User: The target is adenylate kinase from Methanothrix thermoacetophila.

Target sequence: MNIVLLGPPGSGKGTQAKMIAEKFNVKHISTGDILREHVRNGTELGKEAKKYMDAGQLVPDSILIGIIKDRLSKPDVAGGYMLDGYPRTIPQAEALDKILPELKQKIDVVLNIDVPDEELVRRLSGRRMCKCGRSYHIIFNPPKVPGKCDECGGELYHRDDDKEEAILNRLKVYKQQTQPLIDYYTKAGLIANINGAGEINQIFDEISKVLSKFQ

Starting minibinder: DEENEEILRIYFYEMSQAALSGDTEKLFEILEQIRSMGLSKEEYDSYMAEIDEYISESSGAEAQYLEMFLLKLEEIKNQ

Structure prediction before any mutation:
């Protein structure tokens, strides 16, 4: 089964992606990871992408679709995959639709983790970070001692981008960019809207019910 | 050290806002400022891991600018 995964910041998309990949044995394909791999390895596409990045420009869609097509051509995706971070625009979705028949592949479902803004603000604004890499939530995953990391004893900090005003602006941008893509896949009959307002395991149970239809 | 950590937190926020608005000039300024800090490889690795996790929650053009930033940091670390 071949999946596209969508979700806003704070939706738990990354956690769900790991759980999906493990249970359904699909390859988690992160566009950022693939792009970085091409640049690091100095592939022809990676060299072209690097030129745009060094000039402070976005990598053109023609290069991104080439990188995606190369990745989807590998034998390790024969058991199914989950695209994370591509497509992000309607032109990218159209480019994907054009190459998939050439690979004798199709997208079976687009998972959209749908979370109310109020809940996303609550999830992100309560986050606290430690320099050691541990993270906490003042309500949902608090440290044993307020303001202190359980692992290293270090002081916890609240990133300025996790403050409500920054979160709301980030979500506004996400909606402006993502809503057209959701509409695109809804018209294609591929969308599955997942209620992301519950606990991680409840969300995963709902996702699992949807994905079981494609096994 | 603590002073570097505070400065890096300021740059993290500035990076996040610059990426959200597509301000690549600001992103390159931040990269040059981080280069001048003389961070250890361990400090680079820790900071890059936090940015990578932030990218996993990002979308659209924001994510592409952050991926560029992360690659440039890796280049600086290896110089």
């Amino acid at each position: 089964m071949n999946i596209v995964l969508l979700g806003p910041p704070g939706s738990g998309k990354g956690t769900q992606a790991k759980m999906i990949a493990e249970k359904f044995n699909v390859k988690h394909i992160s566009t950022g990871d693939i792009l970085r791999e091409h640049v690091r390895n100095g592939t022809e596409l990676g060299k072209e992408a690097k030129k745009y990045m060094d000039a402070g420009q976005l990598v053109p869609d023609s290069i991104l679709i080439g990188i995606i097509k190369d990745r989807l051509s590998k034998p390790d995706v024969a058991g199914g995959y989950m695209l994370d971070g591509y497509p992000r625009t309607i032109p990218q979705a159209e480019a994907l639709d054009k190459i998939l028949p050439e690979l004798k592949q199709k997208i079976d479902v687009v998972l959209n983790i749908d979370v109310p803004d109020e809940e996303l603000v609550r999830r992100l604004s309560g986050r606290r970070m430690c320099k050691c890499g541990r993270s906490y939530h003042i309500i949902f995953n608090p440290p044993k001692v307020p303001g202190k990391c359980d692992e290293c004893g270090g002081e916890l900090y609240h990133r300025d981008d996790d403050k409500e005003e920054a979160i709301l602006n980030r979500l506004k941008v996400y909606k402006q960019q993502t809503q057209p893509l959701i509409d695109y896949y809804t018209k294609a009959g591929l969308i599955a809207n997942i209620n992301g307002a519950g606990e991680i395991n409840q969300i995963f149970d709902e996702i699992s019910k949807v994905l079981s239809k494609f096994q | 050290d603590e002073e570097n950590e505070e400065i890096l937190r300021i740059y993290f926020y500035e990076m996040s806002q610059a990426a959200l608005s597509g301000d690549t000039e600001k992103l390159f300024e931040i990269l040059e400022q981080i280069r001048s800090m003389g961070l250890s490889k361990e400090e680079y690795d820790s900071y890059m891991a936090e940015i990578d996790e932030y990218i996993s929650e990002s979308s659209g053009a924001e994510a592409q600018y952050l991926e560029m930033f992360l690659l440039k940091l890796e280049e600086i670390k290896n110089q």

Reply: All structures and binding outcomes here are computed predictions, not measurements.

User: Is the binder's S46K mutant likely to gain or lose affinity?

Reply: Likely neither; predicted affinity holds, and the parent stays. Binder Ser46, in helix 3, only grazes target Lys131, and lysine finds no lasting partner.

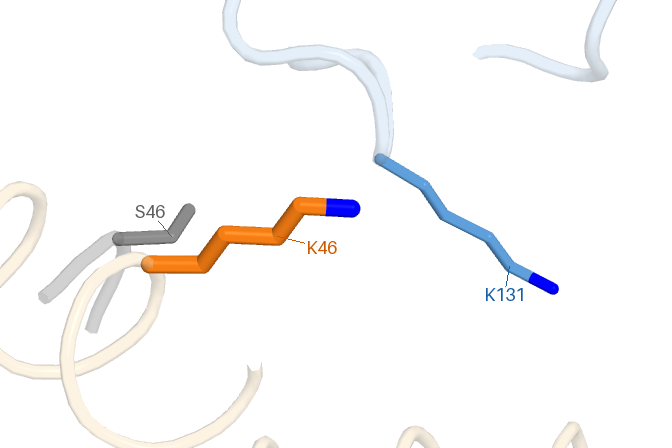
S46K beside target Lys131, with the old side chain gray, the new one orange and target residues blue. Dashes in these pictures mark polar contacts in a single prediction; the text counts only contacts that most of the models share.

User: Say we introduce E5A/A61E. Gain, loss, or no real change?

Reply: No real change is predicted, so neither is kept. Binder Ala5 still touches target Lys131 but loses glutamate's salt bridge. Binder Glu61 rests on target Leu58 and makes a backbone hydrogen bond to target Gln177, both of which alanine only skims.

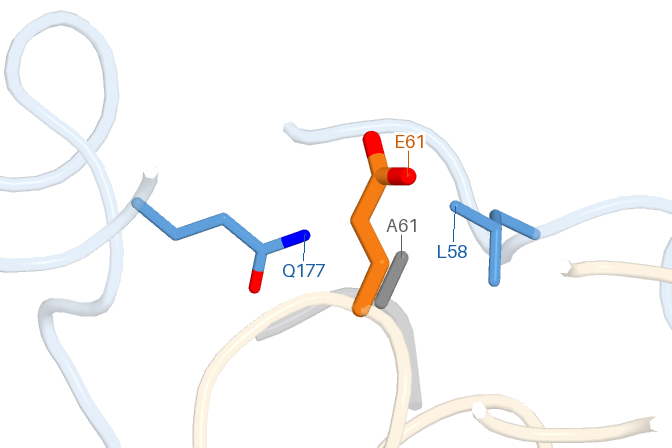
A61E with target Leu58 and Gln177.

User: What would you expect S16Y/I55S to do to binding?

Reply: Weaken it, by prediction; the parent stands. In helix 1, binder Ser16 hardly reaches target Asp161, whereas tyrosine lies against target Ala166 and Arg170, hydrogen-bonding to the former's backbone. Binder Ser55 loses isoleucine's faint contact with target Arg36. Binder Tyr13 and Leu20 each lose some packing, so the ring may displace its neighbours.

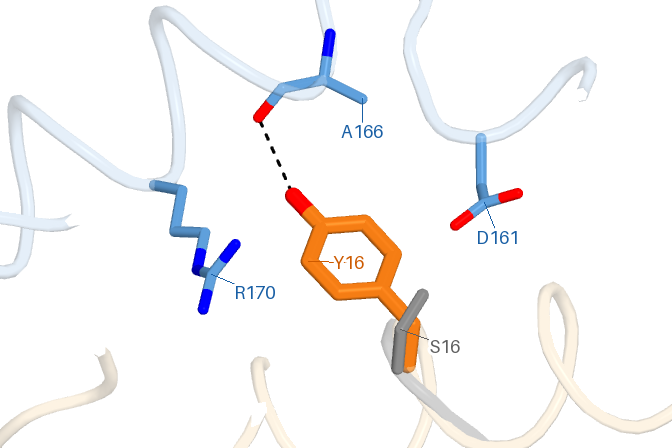
S16Y with target Asp161, Ala166 and Arg170.

User: Is T24S/M68I/K72H likely to raise or lower affinity?

Reply: It is predicted to raise it, and becomes the parent. Binder Ser24 keeps threonine's hydrogen bond to the backbone of target Gly56. In helix 4, binder Ile68 covers target Gly56 as well as Met53. Binder His72 swaps lysine's salt bridge with target Asp54 for a hydrogen bond, removing a positive charge near target Lys50. Less repulsion may help, but no mutation is isolated.

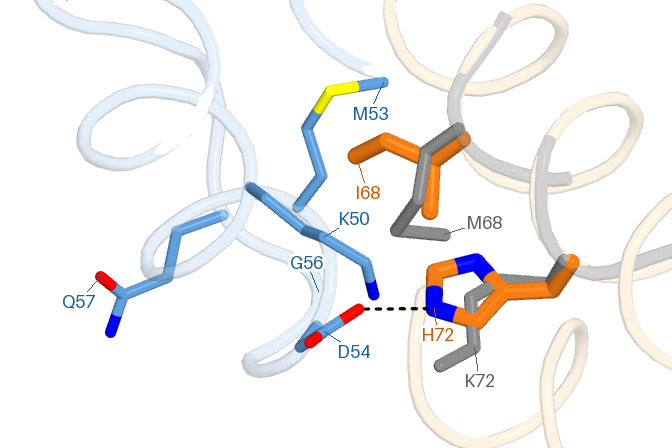
M68I/K72H with target Lys50, Met53, Asp54 and Gly56.

User: Suppose we add E5Y/Y54W/S58D. Gain, loss, or neither?

Reply: A predicted loss, so all are dropped. Binder Tyr5 exchanges the salt bridge to target Lys131 for hydrogen bonds with its backbone and target Tyr157. Binder Trp54 adds target Asp161 to tyrosine's packing partners. Binder Asp58 pairs with target Arg127 and Arg159, while binder Glu57 loses its bridge to that same Arg127. The new contacts may simply displace better ones.

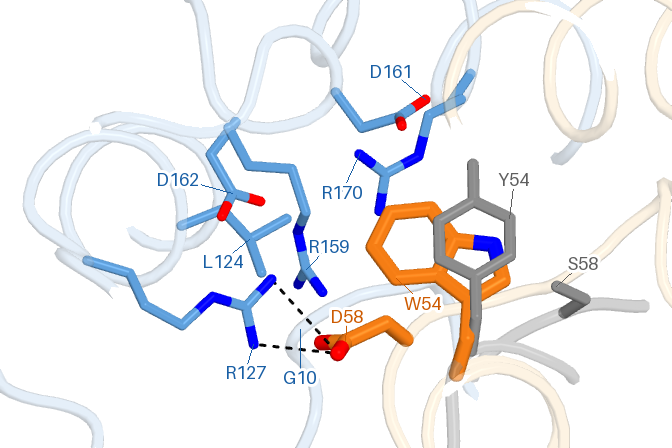
Y54W/S58D with target Arg127, Arg159, Asp161 and Arg170.

User: What should D52Q/I68L/L70M do to binding strength, if anything?

Reply: It is expected to weaken it, and the parent remains. Binder Gln52 reduces aspartate's salt bridge with target Arg36 to a hydrogen bond, and binder Glu67 loses its bridge there too. Binder Leu68 keeps isoleucine's partners, and binder Met70 packs more fully on the arginine. Lost charge pairing is a plausible cause.

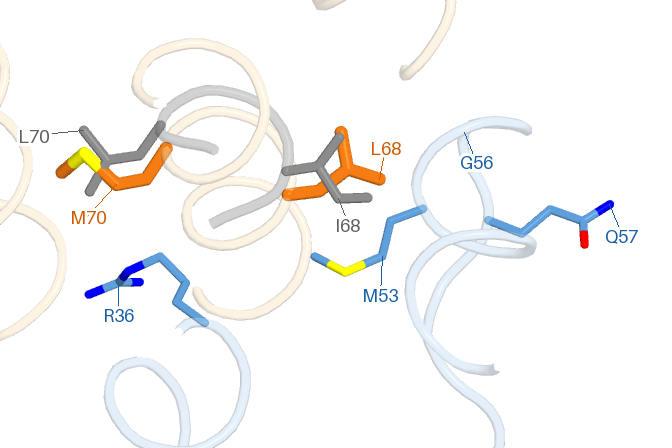
I68L/L70M with target Arg36, Met53 and Gly56.

User: Would Y54N/Y65Q/E74K gain or lose affinity?

Reply: It is predicted to lose a great deal and is discarded. No reliable pose emerges, leaving only the parent's contacts as clues. There, binder Tyr54 lies against target Arg159 and Arg170, binder Tyr65 covers target Leu58, and binder Glu74 pairs with target Arg40. Removing both rings and reversing that charge probably strips too much support.

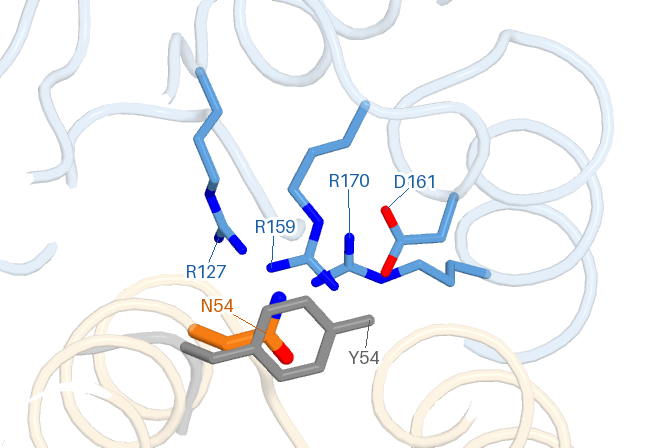
Y54N with target Arg127, Arg159, Asp161 and Arg170.

User: Say we engineer in I55A/L70F. Gain, loss, or no real change?

Reply: A predicted gain, making this the parent. Binder Phe70 settles against target Arg36, which leucine only brushes, and binder Leu71 regains its packing there. Binder Ala55 just reaches that arginine, where isoleucine has no stable contact. An aromatic face suits arginine's flat, charged group, though the smaller alanine may also contribute.

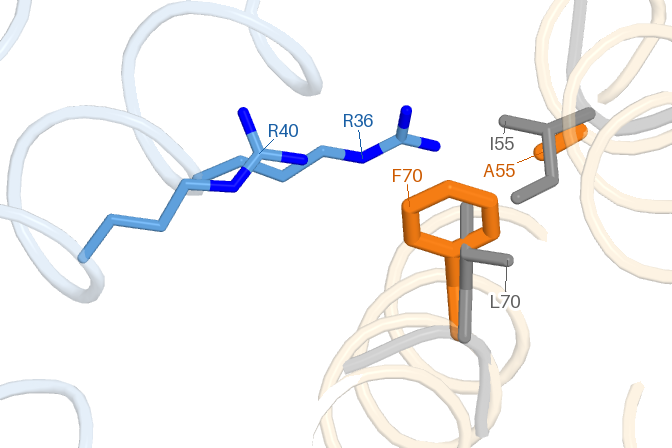
I55A/L70F with target Arg36 and Arg40.

User: What effect would you expect from L66A/I68M/H72N?

Reply: Probably none on computed binding, so the parent stays. Binder position 66 has no regular partner either way, binder Met68 covers target Met53 and Gly56 as isoleucine does, and binder Asn72 loses histidine's hydrogen bond to target Asp54. Neither that bond nor isoleucine itself seems essential.

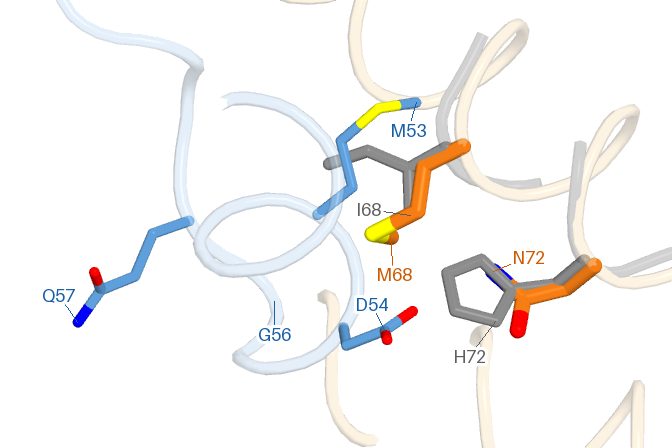
I68M/H72N with target Met53, Asp54 and Gly56.

User: Assess whether S56K gains or loses affinity.

Reply: It gains slightly in predicted affinity and is carried forward. Binder Ser56, in helix 3, scarcely meets target Lys13, while lysine forms a salt bridge with target Asp33. It also lies near the positive target Arg36, which may limit the benefit.

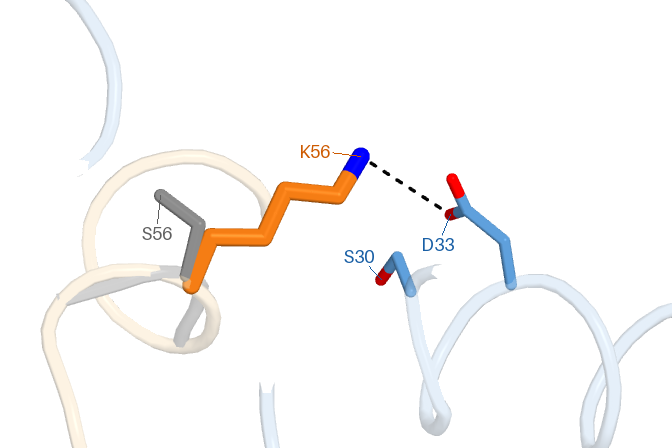
S56K with target Ser30 and Asp33.

User: Suppose we make D52W. Gain, loss, or neither?

Reply: A large predicted loss; binder Asp52 stays. Tryptophan leans on target Arg36 but cannot replace aspartate's salt bridge. The bridges from binder Glu67 to that arginine and from binder Lys56 to target Asp33 also vanish. This lone mutation suggests the acid matters despite sitting near target Asp33, although tryptophan's bulk may add harm.

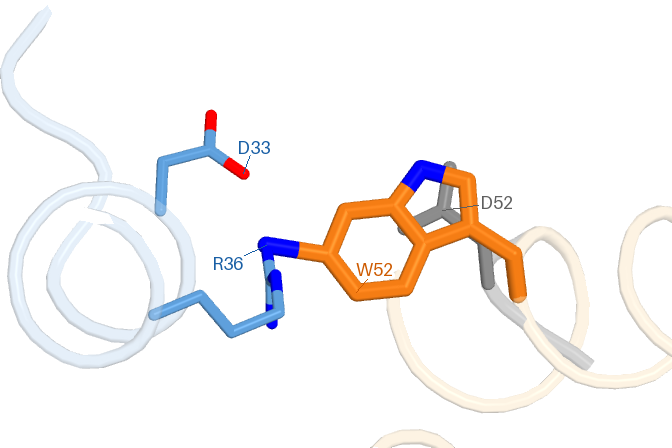
D52W with target Asp33 and Arg36.

User: What would A19S/M48L/A49K do to binding?

Reply: Nothing appreciable is predicted, and none is kept. Binder positions 19 and 48 make no persistent target contact before or after, and binder Lys49 only just reaches target Gly133.

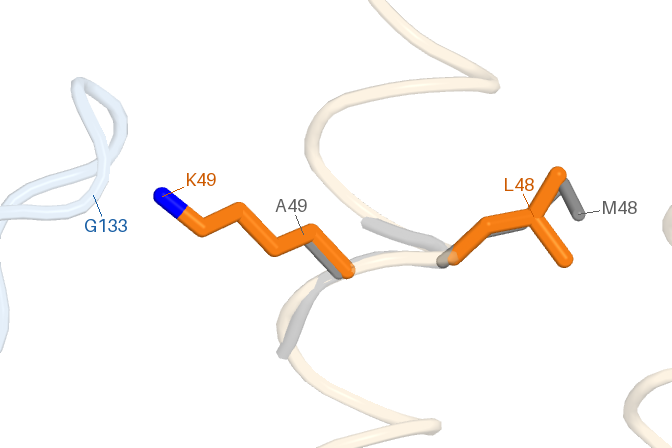
M48L/A49K with target Gly133.

User: Is D23N/A61E likely to gain or lose affinity?

Reply: Likely neither; modelled affinity holds, as does the parent. Binder position 23 has no steady partner in either form. Binder Glu61 retains alanine's packing on target Leu58 and adds a backbone hydrogen bond to target Gln177, perhaps offset by polar contacts lost at target Lys131 and Tyr157.

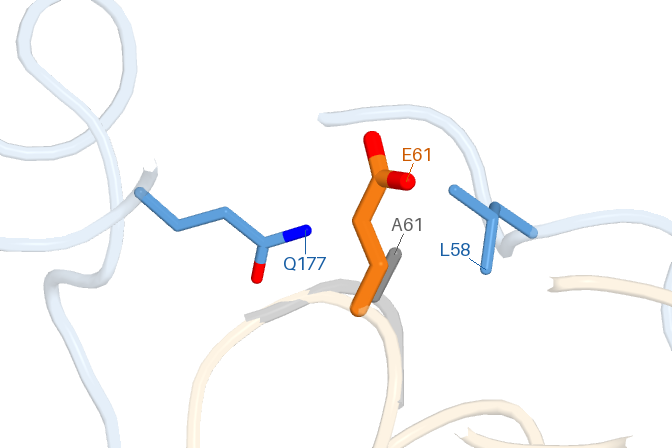
A61E beside target Leu58 and Gln177.

User: Say we introduce S16N/D52T/H72E. Gain, loss, or no real change?

Reply: A large predicted loss, so it is rejected. Without a dependable pose, any explanation is tentative. Binder Thr52 lacks the charge that pairs with target Arg36, and binder Glu72 puts an acid where histidine bonds to the acidic target Asp54. Binder Asn16 replaces a serine that only grazes target Asp161, but could share the blame.

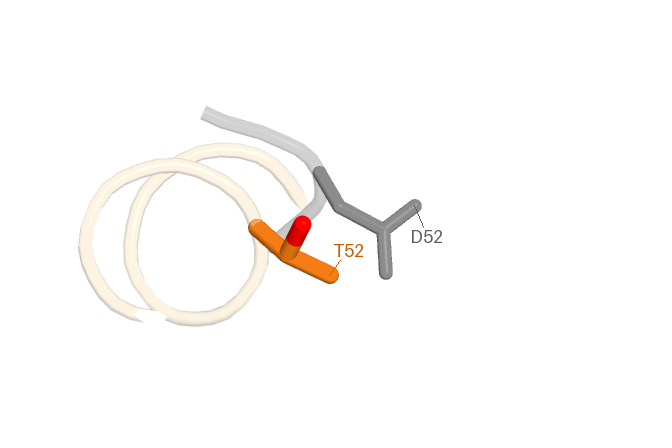
D52T, with the parent overlaid on the mutant's pose.

User: What would you expect of M48L/A61E/L66A?

Reply: Probably no change in predicted binding, so the parent stands. Binder positions 48 and 66 remain without stable target contacts. Binder Glu61 again adds its backbone hydrogen bond to target Gln177 with no net benefit.

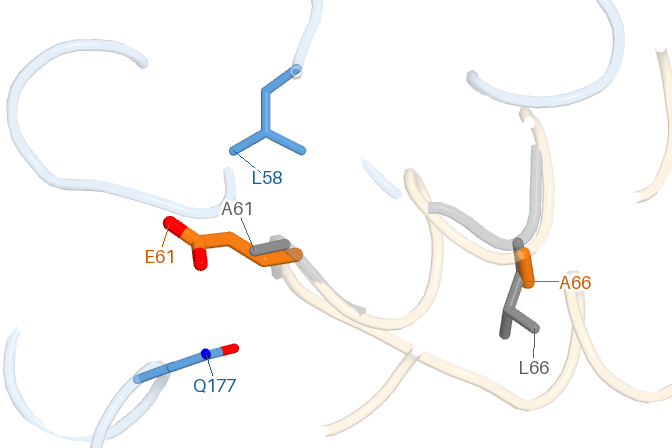
A61E/L66A with target Leu58 and Gln177.

User: Which design is best overall?

Reply: The one carrying T24S/I55A/S56K/M68I/L70F/K72H, predicted to bind far better than the start.

Final sequence: DEENEEILRIYFYEMSQAALSGDSEKLFEILEQIRSMGLSKEEYDSYMAEIDEYAKESSGAEAQYLEIFFLHLEEIKNQ

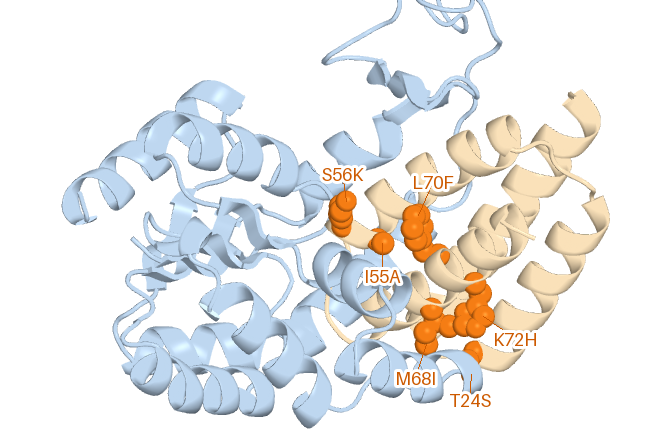
The final complex, with the target pale blue, the binder pale orange and side chains that differ from the start as orange spheres.

User: What does this target want from a binder?

Reply: The predictions favor acids and packing groups around its arginines. Target Arg36 takes salt bridges from binder Asp52 and Glu67, with binder Phe70 and Leu71 packed against it. Nearby, binder Lys56 adds a little, apparently by pairing with target Asp33. Target Arg170 meets binder Leu20, Tyr54, Glu57, Ser58 and Glu62, while target Arg159 and Arg40 pair with binder Glu50 and Glu74, respectively.

They also favor hydrophobic cover for target Met53, Gly56 and Leu58, supplied by binder Phe28, Tyr65 and isoleucine or methionine at 68. A neutral polar residue seems to suit binder position 72, between opposite target charges.

They argue most directly against replacing binder Asp52, since every mutant lacking it fares worse. Evidence from combined mutations also discourages replacing binder Ser16, Tyr54 or Tyr65, or placing like charges opposite target Arg40 and Asp54. Mutations at the fringe of the interface mostly leave predicted binding unchanged.